# Supplementary Note: Sequential mutation of a minibinder against the ribosomal silencing factor RsfS

The target was the ribosomal silencing factor RsfS from an Acidobacteriota bacterium; the sequence used may be a single domain of it. Proteins of this family bind the large ribosomal subunit and hinder its joining to the small one.

Target sequence: MENVDLFVNTVINAAEDKKAENIEVLKVSDLTTIADFFVIMTGNSKVQNQAIADAIVEKAGKKGLFSVEGYDLAEWILLDYGSVIVHIFTPEKREFYDLESLWADAEKILKRDEN

The site combined three kinds of surface. A loop, L31 to A35, offered polar threonines beside I34. Strands contributed F66, E69, W76, L78, D80 and I85. A third region, E95 to W103, was rich in aromatic and nonpolar residues, with acidic D98 among them.

The binder was a 94-residue minibinder.

Starting sequence: ESVLEIMLDLFRKKLKNAKNEEEARKLARRYLKNLIAYVAAYAEEREEEGDEEEGKEERRRLMRELFEEFEEIMQEFLEENGDVILRRRRRRRQ

Backbone model:
Amino acid sequence: MENVDLFVNTVINAAEDKKAENIEVLKVSDLTTIADFFVIMTGNSKVQNQAIADAIVEKAGKKGLFSVEGYDLAEWILLDYGSVIVHIFTPEKREFYDLESLWADAEKILKRDEN
Amino acid sequence: ESVLEIMLDLFRKKLKNAKNEEEARKLARRYLKNLIAYVAAYAEEREEEGDEEEGKEERRRLMRELFEEFEEIMQEFLEENGDVILRRRRRRRQ
Repeated sequence: MENVDLFVNTVINAAEDKKAENIEVLKVSDLTTIADFFVIMTGNSKVQNQAIADAIVEKAGKKGLFSVEGYDLAEWILLDYGSVIVHIFTPEKREFYDLESLWADAEKILKRDEN
Repeated sequence: ESVLEIMLDLFRKKLKNAKNEEEARKLARRYLKNLIAYVAAYAEEREEEGDEEEGKEERRRLMRELFEEFEEIMQEFLEENGDVILRRRRRRRQ
């Protein structure tokens, strides 16, 4: 596994370049066996969500990408990078699925300089 | 209810064919979205029949129970293989 902090930052930067909003990083490694981090974010349309996913894959690479789920409907796109799982939602679906409540005990790691 | 138990039983059966931890974890991640989507759909149907606020709390409770069962299945698999202690796998070893 590569440096996960660097990888998560790459994902965040790529998403921000496409104007993803409300990016949350949850450390889930103590709560589940399937991954170490969930990166959850919002795009305001299906087309924007697809652009966000495309930018992430371009910048973070296809190496280590095990699957992409939900790309066509794009109301909830999941990028499975193994130890990091990226979730890209429309605002309505983010509220509907409410993944943050499921992992409410997870440490929230949102690291960006406020420029 | 019974569909969810069938999904979990199917997951358990497919894990028995996994040849190692990495394959088991890939399988688990593949089913993650389907499991979440199923619970959300089930809860939505109940919200339509009853109190909206009560339905949202029921959804959260059911989702937590499902993930607990999901994690139990994963831990049983990892223990049966004898190669991996789940909690130690997440810690840095270098």

Its helices 2 and 3 made the contacts. In helix 2, R29 formed a salt bridge with target D80, K33 packed on E69, W76 and L78, and A40 packed on F96 and Y97. In helix 3, R59 hydrogen-bonded to the backbone of F96, M63 packed on L102, and E71 hydrogen-bonded to T32 and T33.

Each trial altered the incumbent, the best design so far. All structures and outcomes here were computed; no experiment has tested them.

## 1. M63L

Trial 1 made one mutation, M63L in helix 3. The modelled interaction got stronger, and M63L entered the incumbent. Both the old methionine and the new leucine packed on target L102, so the nonpolar contact was kept. Elsewhere, binder K56 gained a salt bridge with target E95, and this pairing of opposite charges may have contributed.

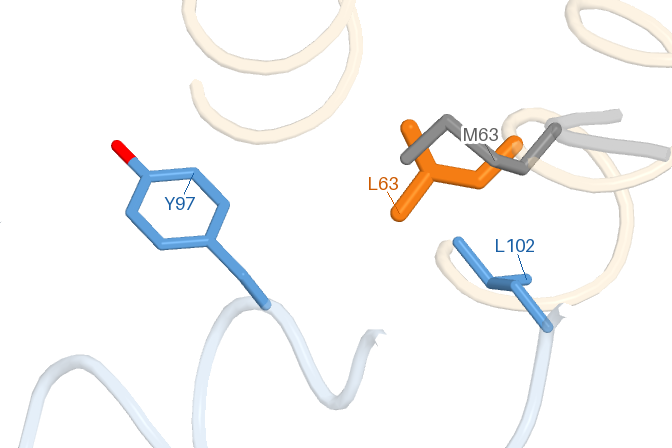
Close-up of M63L with target residues Y97 and L102; the old side chain is gray, the new one orange and the target's residues blue. The close-ups each come from a single predicted structure, whose polar contacts are dashed; the description keeps to bonds found in a majority of the models.

## 2. E71T

Trial 2 replaced the helix 3 glutamate E71 with threonine. The modelled interaction became far weaker, and the incumbent stood. E71 had hydrogen-bonded to T32 and T33, including the backbone of T33, and had packed on T32. With T71 the model could not place the binder reliably, so no new contacts can be read. Threonine is shorter and uncharged, and probably could not replace what glutamate supplied.

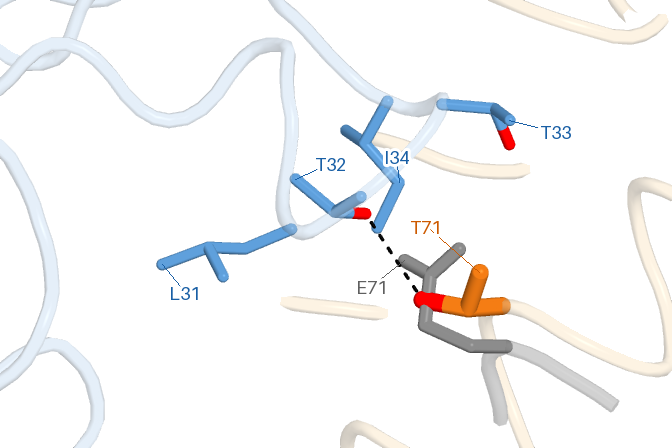
Close-up of E71T with target residues L31, T32, T33 and I34.

## 3. R59Q + F70M

Trial 3 joined two helix 3 mutations, R59Q and F70M. Together they made the modelled interaction stronger, and both were carried forward. R59 had packed on F96 and hydrogen-bonded to its backbone; Q59 bonded to the backbones of both F96 and Y97. F70 had packed on I34, whereas M70 made only light contact with T32 and I34. The polar side chain of glutamine seems well suited to exposed backbone, but the trial does not separate the two mutations.

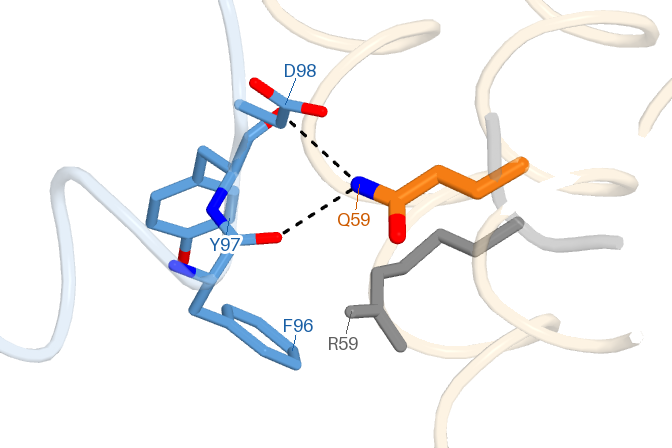
Close-up of R59Q with target residues F96, Y97 and D98.

## 4. A43V + Q75R

In trial 4, A43V in helix 2 was combined with Q75R in helix 3. The modelled interaction again strengthened, and the incumbent took both. Position 43 had no lasting contact with the target before or after. Q75 had brushed T33, and R75 brushed L31 as well. Such faint contacts do not really explain the gain, nor show which mutation produced it.

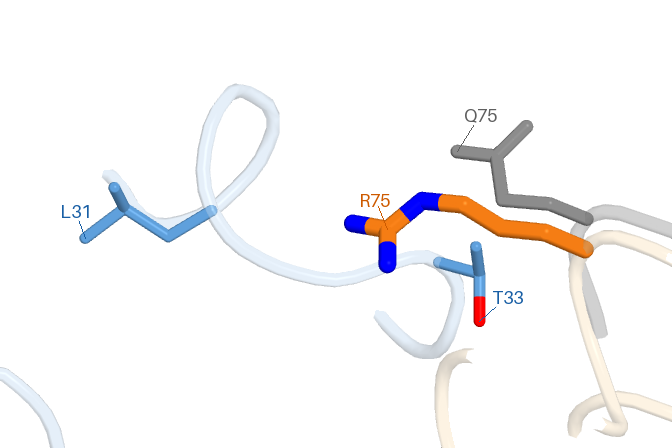
Close-up of Q75R with target residues L31 and T33.

## 5. E71T

Trial 5 tested E71T again, now on the updated incumbent. The modelled interaction was much weaker, and the mutation was not kept. E71 still hydrogen-bonded to T32 and T33 and packed on both; T71 once more left the binder without a dependable placement. The same loss in two backgrounds suggests that the longer, charged side chain matters here.

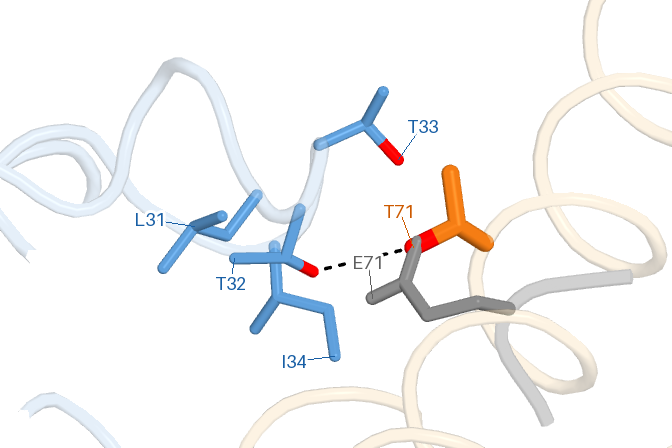
Close-up of E71T with target residues L31, T32, T33 and I34.

## 6. N17G + A37M + A40V

Trial 6 placed N17G in helix 1 and A37M and A40V in helix 2. The modelled interaction fell sharply, leaving the incumbent in place. N17 had not contacted the target, and neither did G17. M37 packed on W76 and Y97, which A37 had only grazed, while V40 still packed on F96 and Y97 as A40 had. Contacts from R25 to I34, L32 to L102 and K33 to E69 disappeared. The local contacts do not account for so large a drop, and the three mutations cannot be told apart here.

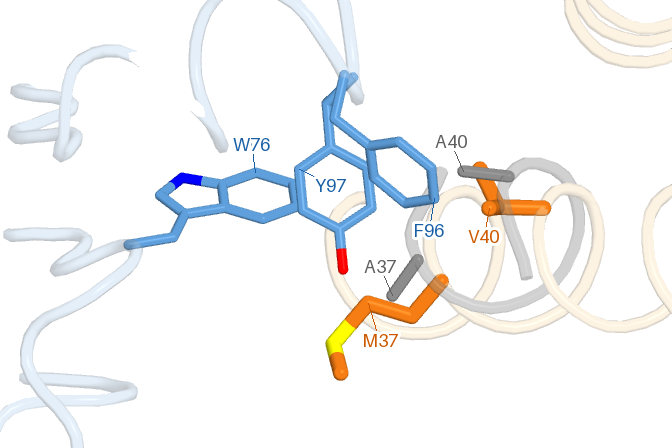
Close-up of A40V and A37M with target residues W76, F96 and Y97.

## 7. S2G

Trial 7 changed S2, near the start of helix 1, to glycine. This single mutation made the modelled interaction far weaker, and it was dropped. Neither residue touched the target, though L32 lost its packing on L102 and L78 its packing on T33. Glycine tends to loosen helices, so an indirect effect through the binder's fold is possible; the contacts alone do not explain the size of the loss.

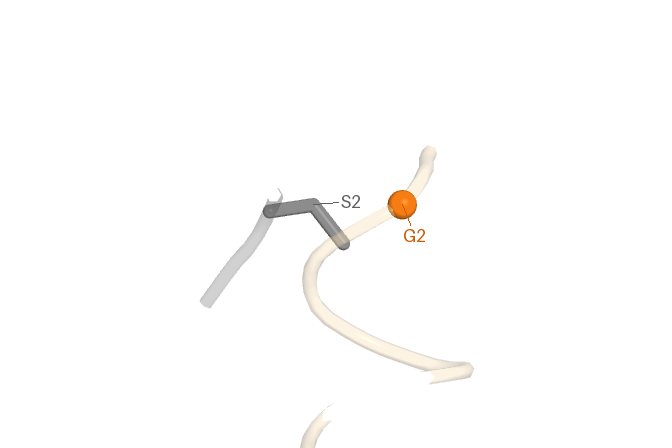
Close-up of S2G, with no target residue close enough to be drawn.

## 8. A37M + G55L + E71T

Trial 8 combined A37M in helix 2 with G55L and E71T in helix 3. The modelled interaction was much weaker, and the incumbent was unchanged. M37 packed on W76 and Y97, and position 55 stayed clear of the target. T71 kept a hydrogen bond to T32 but lost those to T33. Since E71T alone had already caused a large loss, it could account for this one; the share of G55L is unknown.

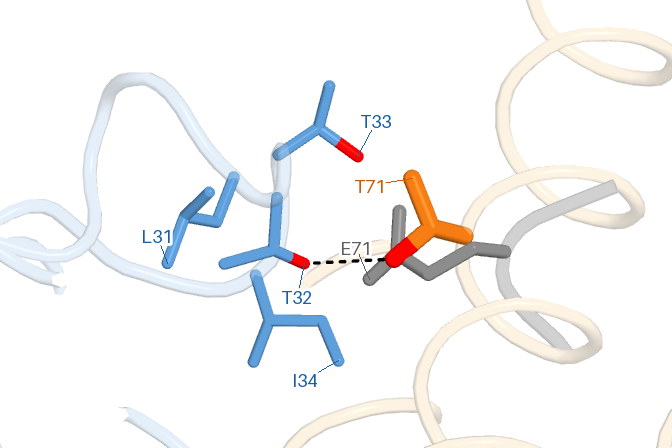
Close-up of E71T with target residues L31, T32, T33 and I34.

## 9. K33F + N34K + M74L

Trial 9 made K33F and N34K in helix 2 and M74L in helix 3. The modelled interaction got weaker, though less drastically than in the preceding trial, and none was kept. K33 had packed on E69, W76 and L78. F33 lost E69 but reached F38, W76, L78, I85 and H87. Position 34 made no lasting contact, and L74 touched T33 and I34 more lightly than M74 had packed on T33. Packing from R25, L32 and F67 to I34 and L102 was also lost. The bulky phenylalanine may have disturbed these neighbors, but the mutations were not separated.

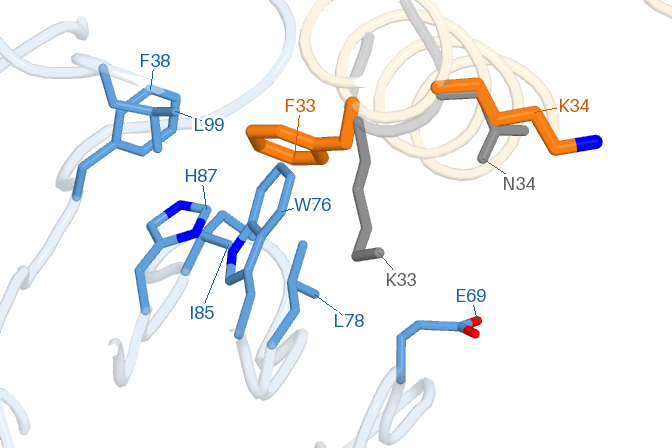
Close-up of K33F and N34K with target residues F38, E69, W76, L78, I85, H87 and L99.

## 10. K26R + I36P + A40V

All three mutations of trial 10, K26R, I36P and A40V, lay in helix 2. The modelled interaction collapsed to a far weaker one, and the incumbent remained. R26 packed on F66 just as K26 had. I36 had packed on W76, Y97 and L99, but P36 only skimmed the first two; V40 kept F96 and lost Y97. The binder also shifted on the target. Proline commonly disrupts helices, which probably contributed, although A40V was present too.

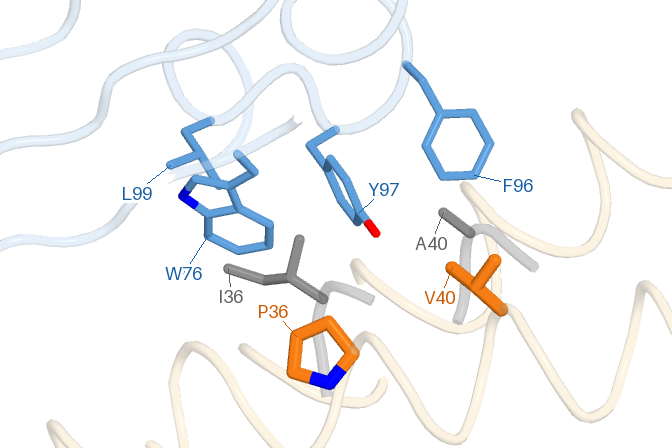
Close-up of I36P and A40V with target residues W76, F96, Y97 and L99.

## 11. A37M

Trial 11 tested A37M by itself. The modelled interaction was essentially unchanged, so the incumbent kept alanine. M37 packed on W76 and Y97, where A37 had made only slight contact. The larger nonpolar side chain was evidently tolerated, but its extra contact brought no predicted benefit.

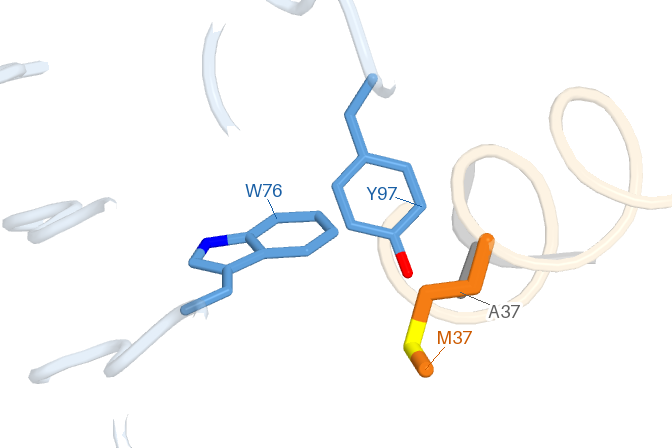
Close-up of A37M with target residues W76 and Y97.

## 12. R29Q + A40L + E44A

Trial 12 altered three helix 2 positions, with R29Q, A40L and E44A. The modelled interaction was much weaker, and all three were discarded. R29 had formed a salt bridge with D80, hydrogen-bonded to the backbones of I34 and G82, and packed around them and I85. A40 had packed on F96 and Y97, and E44 on F96. The variant had no trustworthy placement. Glutamine cannot supply the positive charge that paired with D80, a likely part of the loss, but the individual contributions are unresolved.

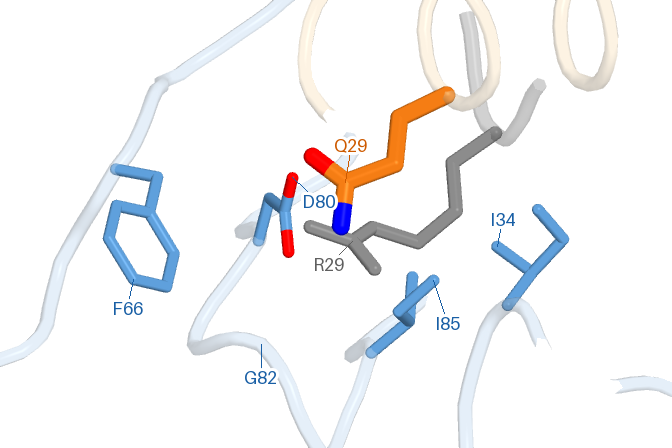
Close-up of R29Q with target residues I34, F66, D80, G82 and I85.

## 13. K33A + A41L + L63T

Trial 13 combined K33A and A41L in helix 2 with L63T in helix 3. The modelled interaction got stronger, and all three joined the incumbent. A33 gave up E69 and L78 but still packed on W76. L41 packed on F96, which A41 had barely met, and T63 remained against L102. Leucine's larger nonpolar surface may suit F96, though this trial alone does not assign the credit.

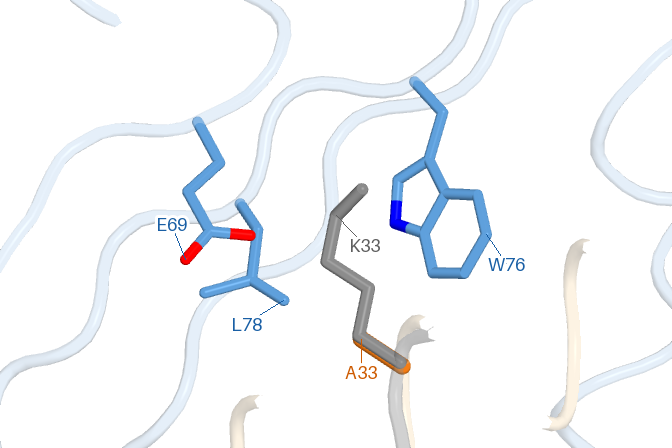
Close-up of K33A with target residues E69, W76 and L78.

## 14. E23D + A40V

Trial 14 paired E23D with A40V, both in helix 2. The modelled interaction weakened greatly, and the incumbent held. E23 had no steady contact with the target, while A40 packed on F96 and Y97. The variant could not be positioned with confidence. Valine's added bulk may have been unwelcome beside the two aromatics, but E23D cannot be excluded as a cause.

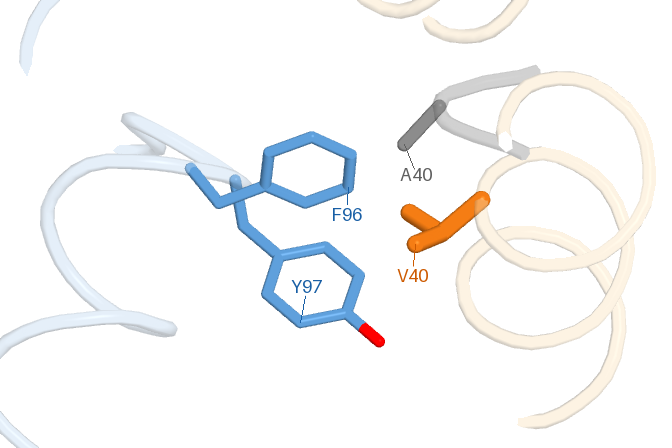
Close-up of A40V with target residues F96 and Y97.

## 15. A40V + E71T

Trial 15 joined A40V in helix 2 to E71T in helix 3. A far weaker modelled interaction followed, and neither mutation was kept. Contacts of A40 with F96 and Y97, and of E71 with T32 and T33, could no longer be traced in a reliable model. E71T had been enough for a large loss by itself, so this result says little about A40V.

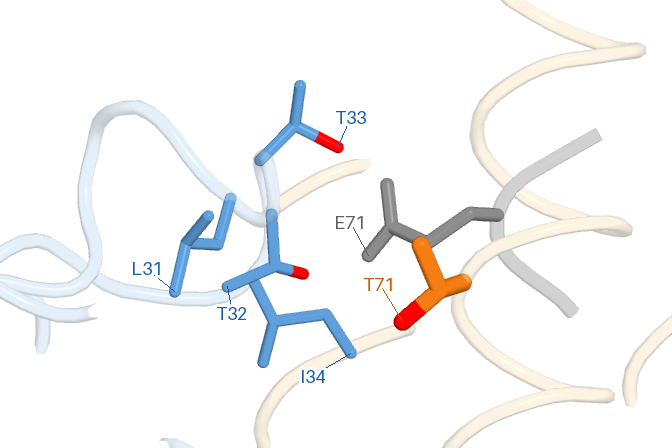
Close-up of E71T with target residues L31, T32, T33 and I34.

## 16. T63L

Trial 16 returned position 63 to leucine. The modelled interaction stayed about the same, and the incumbent retained T63. Either side chain packed on L102. I36 gained packing on L99, while K56 lost its packing on D98. Leucine and threonine thus appeared interchangeable here, which suggests that the gain in trial 13 came mainly from K33A, A41L or both.

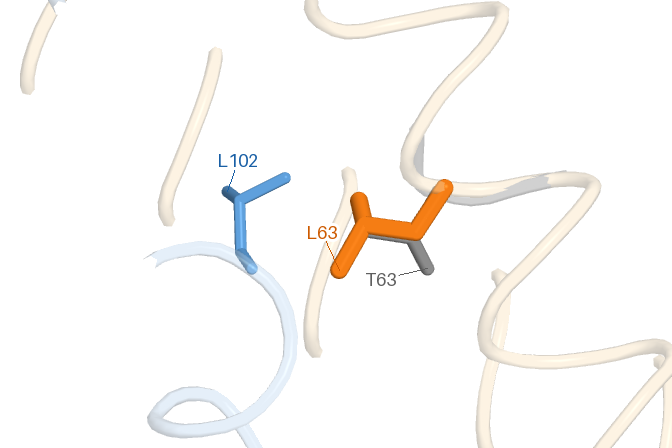
Close-up of T63L with target residue L102.

## 17. E44D + Q59A

Trial 17 combined E44D in helix 2 with Q59A in helix 3. The modelled interaction was much weaker, and the incumbent was retained. E44 had packed on F96, and Q59 had hydrogen-bonded to the backbones of F96 and Y97. The variant had no reliable placement. Alanine cannot make the side-chain hydrogen bonds of glutamine, a plausible reason for the loss, but the shorter D44 may also have mattered.

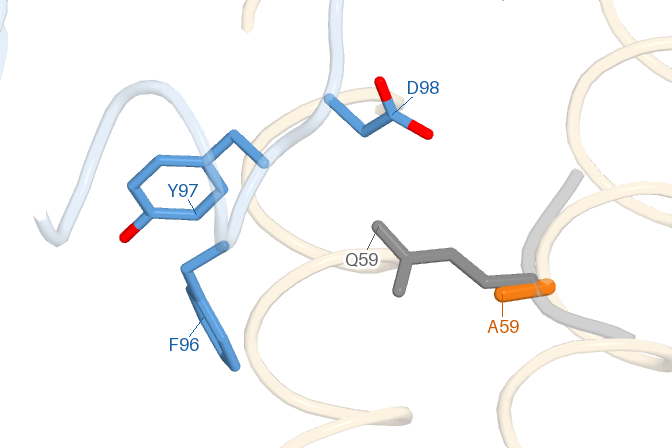
Close-up of Q59A, with the variant laid onto the earlier design's pose and target residues F96, Y97 and D98.

## Final design

The best design overall was the incumbent established in trial 13, carrying K33A, A41L, A43V, R59Q, M63T, F70M and Q75R relative to the start. Its modelled interaction was far stronger than that of the starting design.

Final sequence: ESVLEIMLDLFRKKLKNAKNEEEARKLARRYLANLIAYVALYVEEREEEGDEEEGKEEQRRLTRELFEEMEEIMREFLEENGDVILRRRRRRRQ

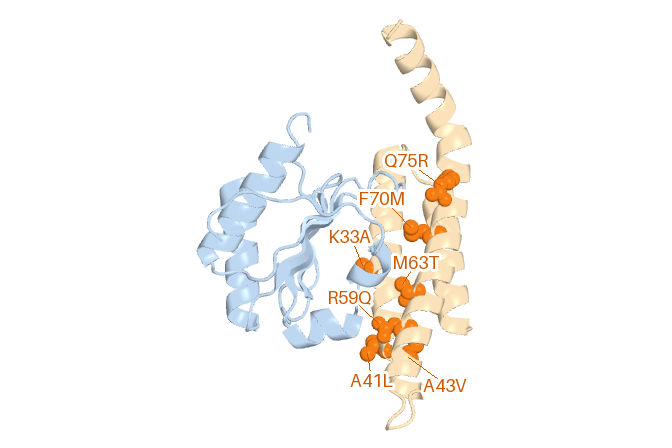
The whole final complex, with the target pale blue, the binder pale orange and the side chains that differ from the start shown as orange spheres.

## What this target wants from a binder

The predictions favor glutamate at position 71, facing T32 and T33. Threonine failed there in every trial, including twice alone. They also favor a side chain at position 59 that can hydrogen-bond to the backbone of F96: arginine and glutamine both did, and the pair with glutamine was stronger. Alanine there failed, but only alongside E44D.

At position 29, arginine matches acidic D80. Its replacement by glutamine went badly, though only with other mutations. R60 likewise paired with D98 in the final model, but was never varied.

Around F96 and Y97, the predictions favor a small residue at position 40. Every set replacing A40 with valine or leucine lost heavily, yet none isolated it. Leucine at 41 and alanine at 33 came with a gain; phenylalanine at 33 came with a loss, again in mixed sets. Position 37 accepted alanine or methionine equally. Against L102, position 63 worked with methionine, leucine or threonine; leucine improved on methionine and matched threonine.

The main things to avoid are losing E71 and placing glycine at position 2, each harmful alone. Proline at position 36 is a probable hazard, though its trial also carried A40V. Added contact was no guarantee of a stronger prediction, as A37M showed.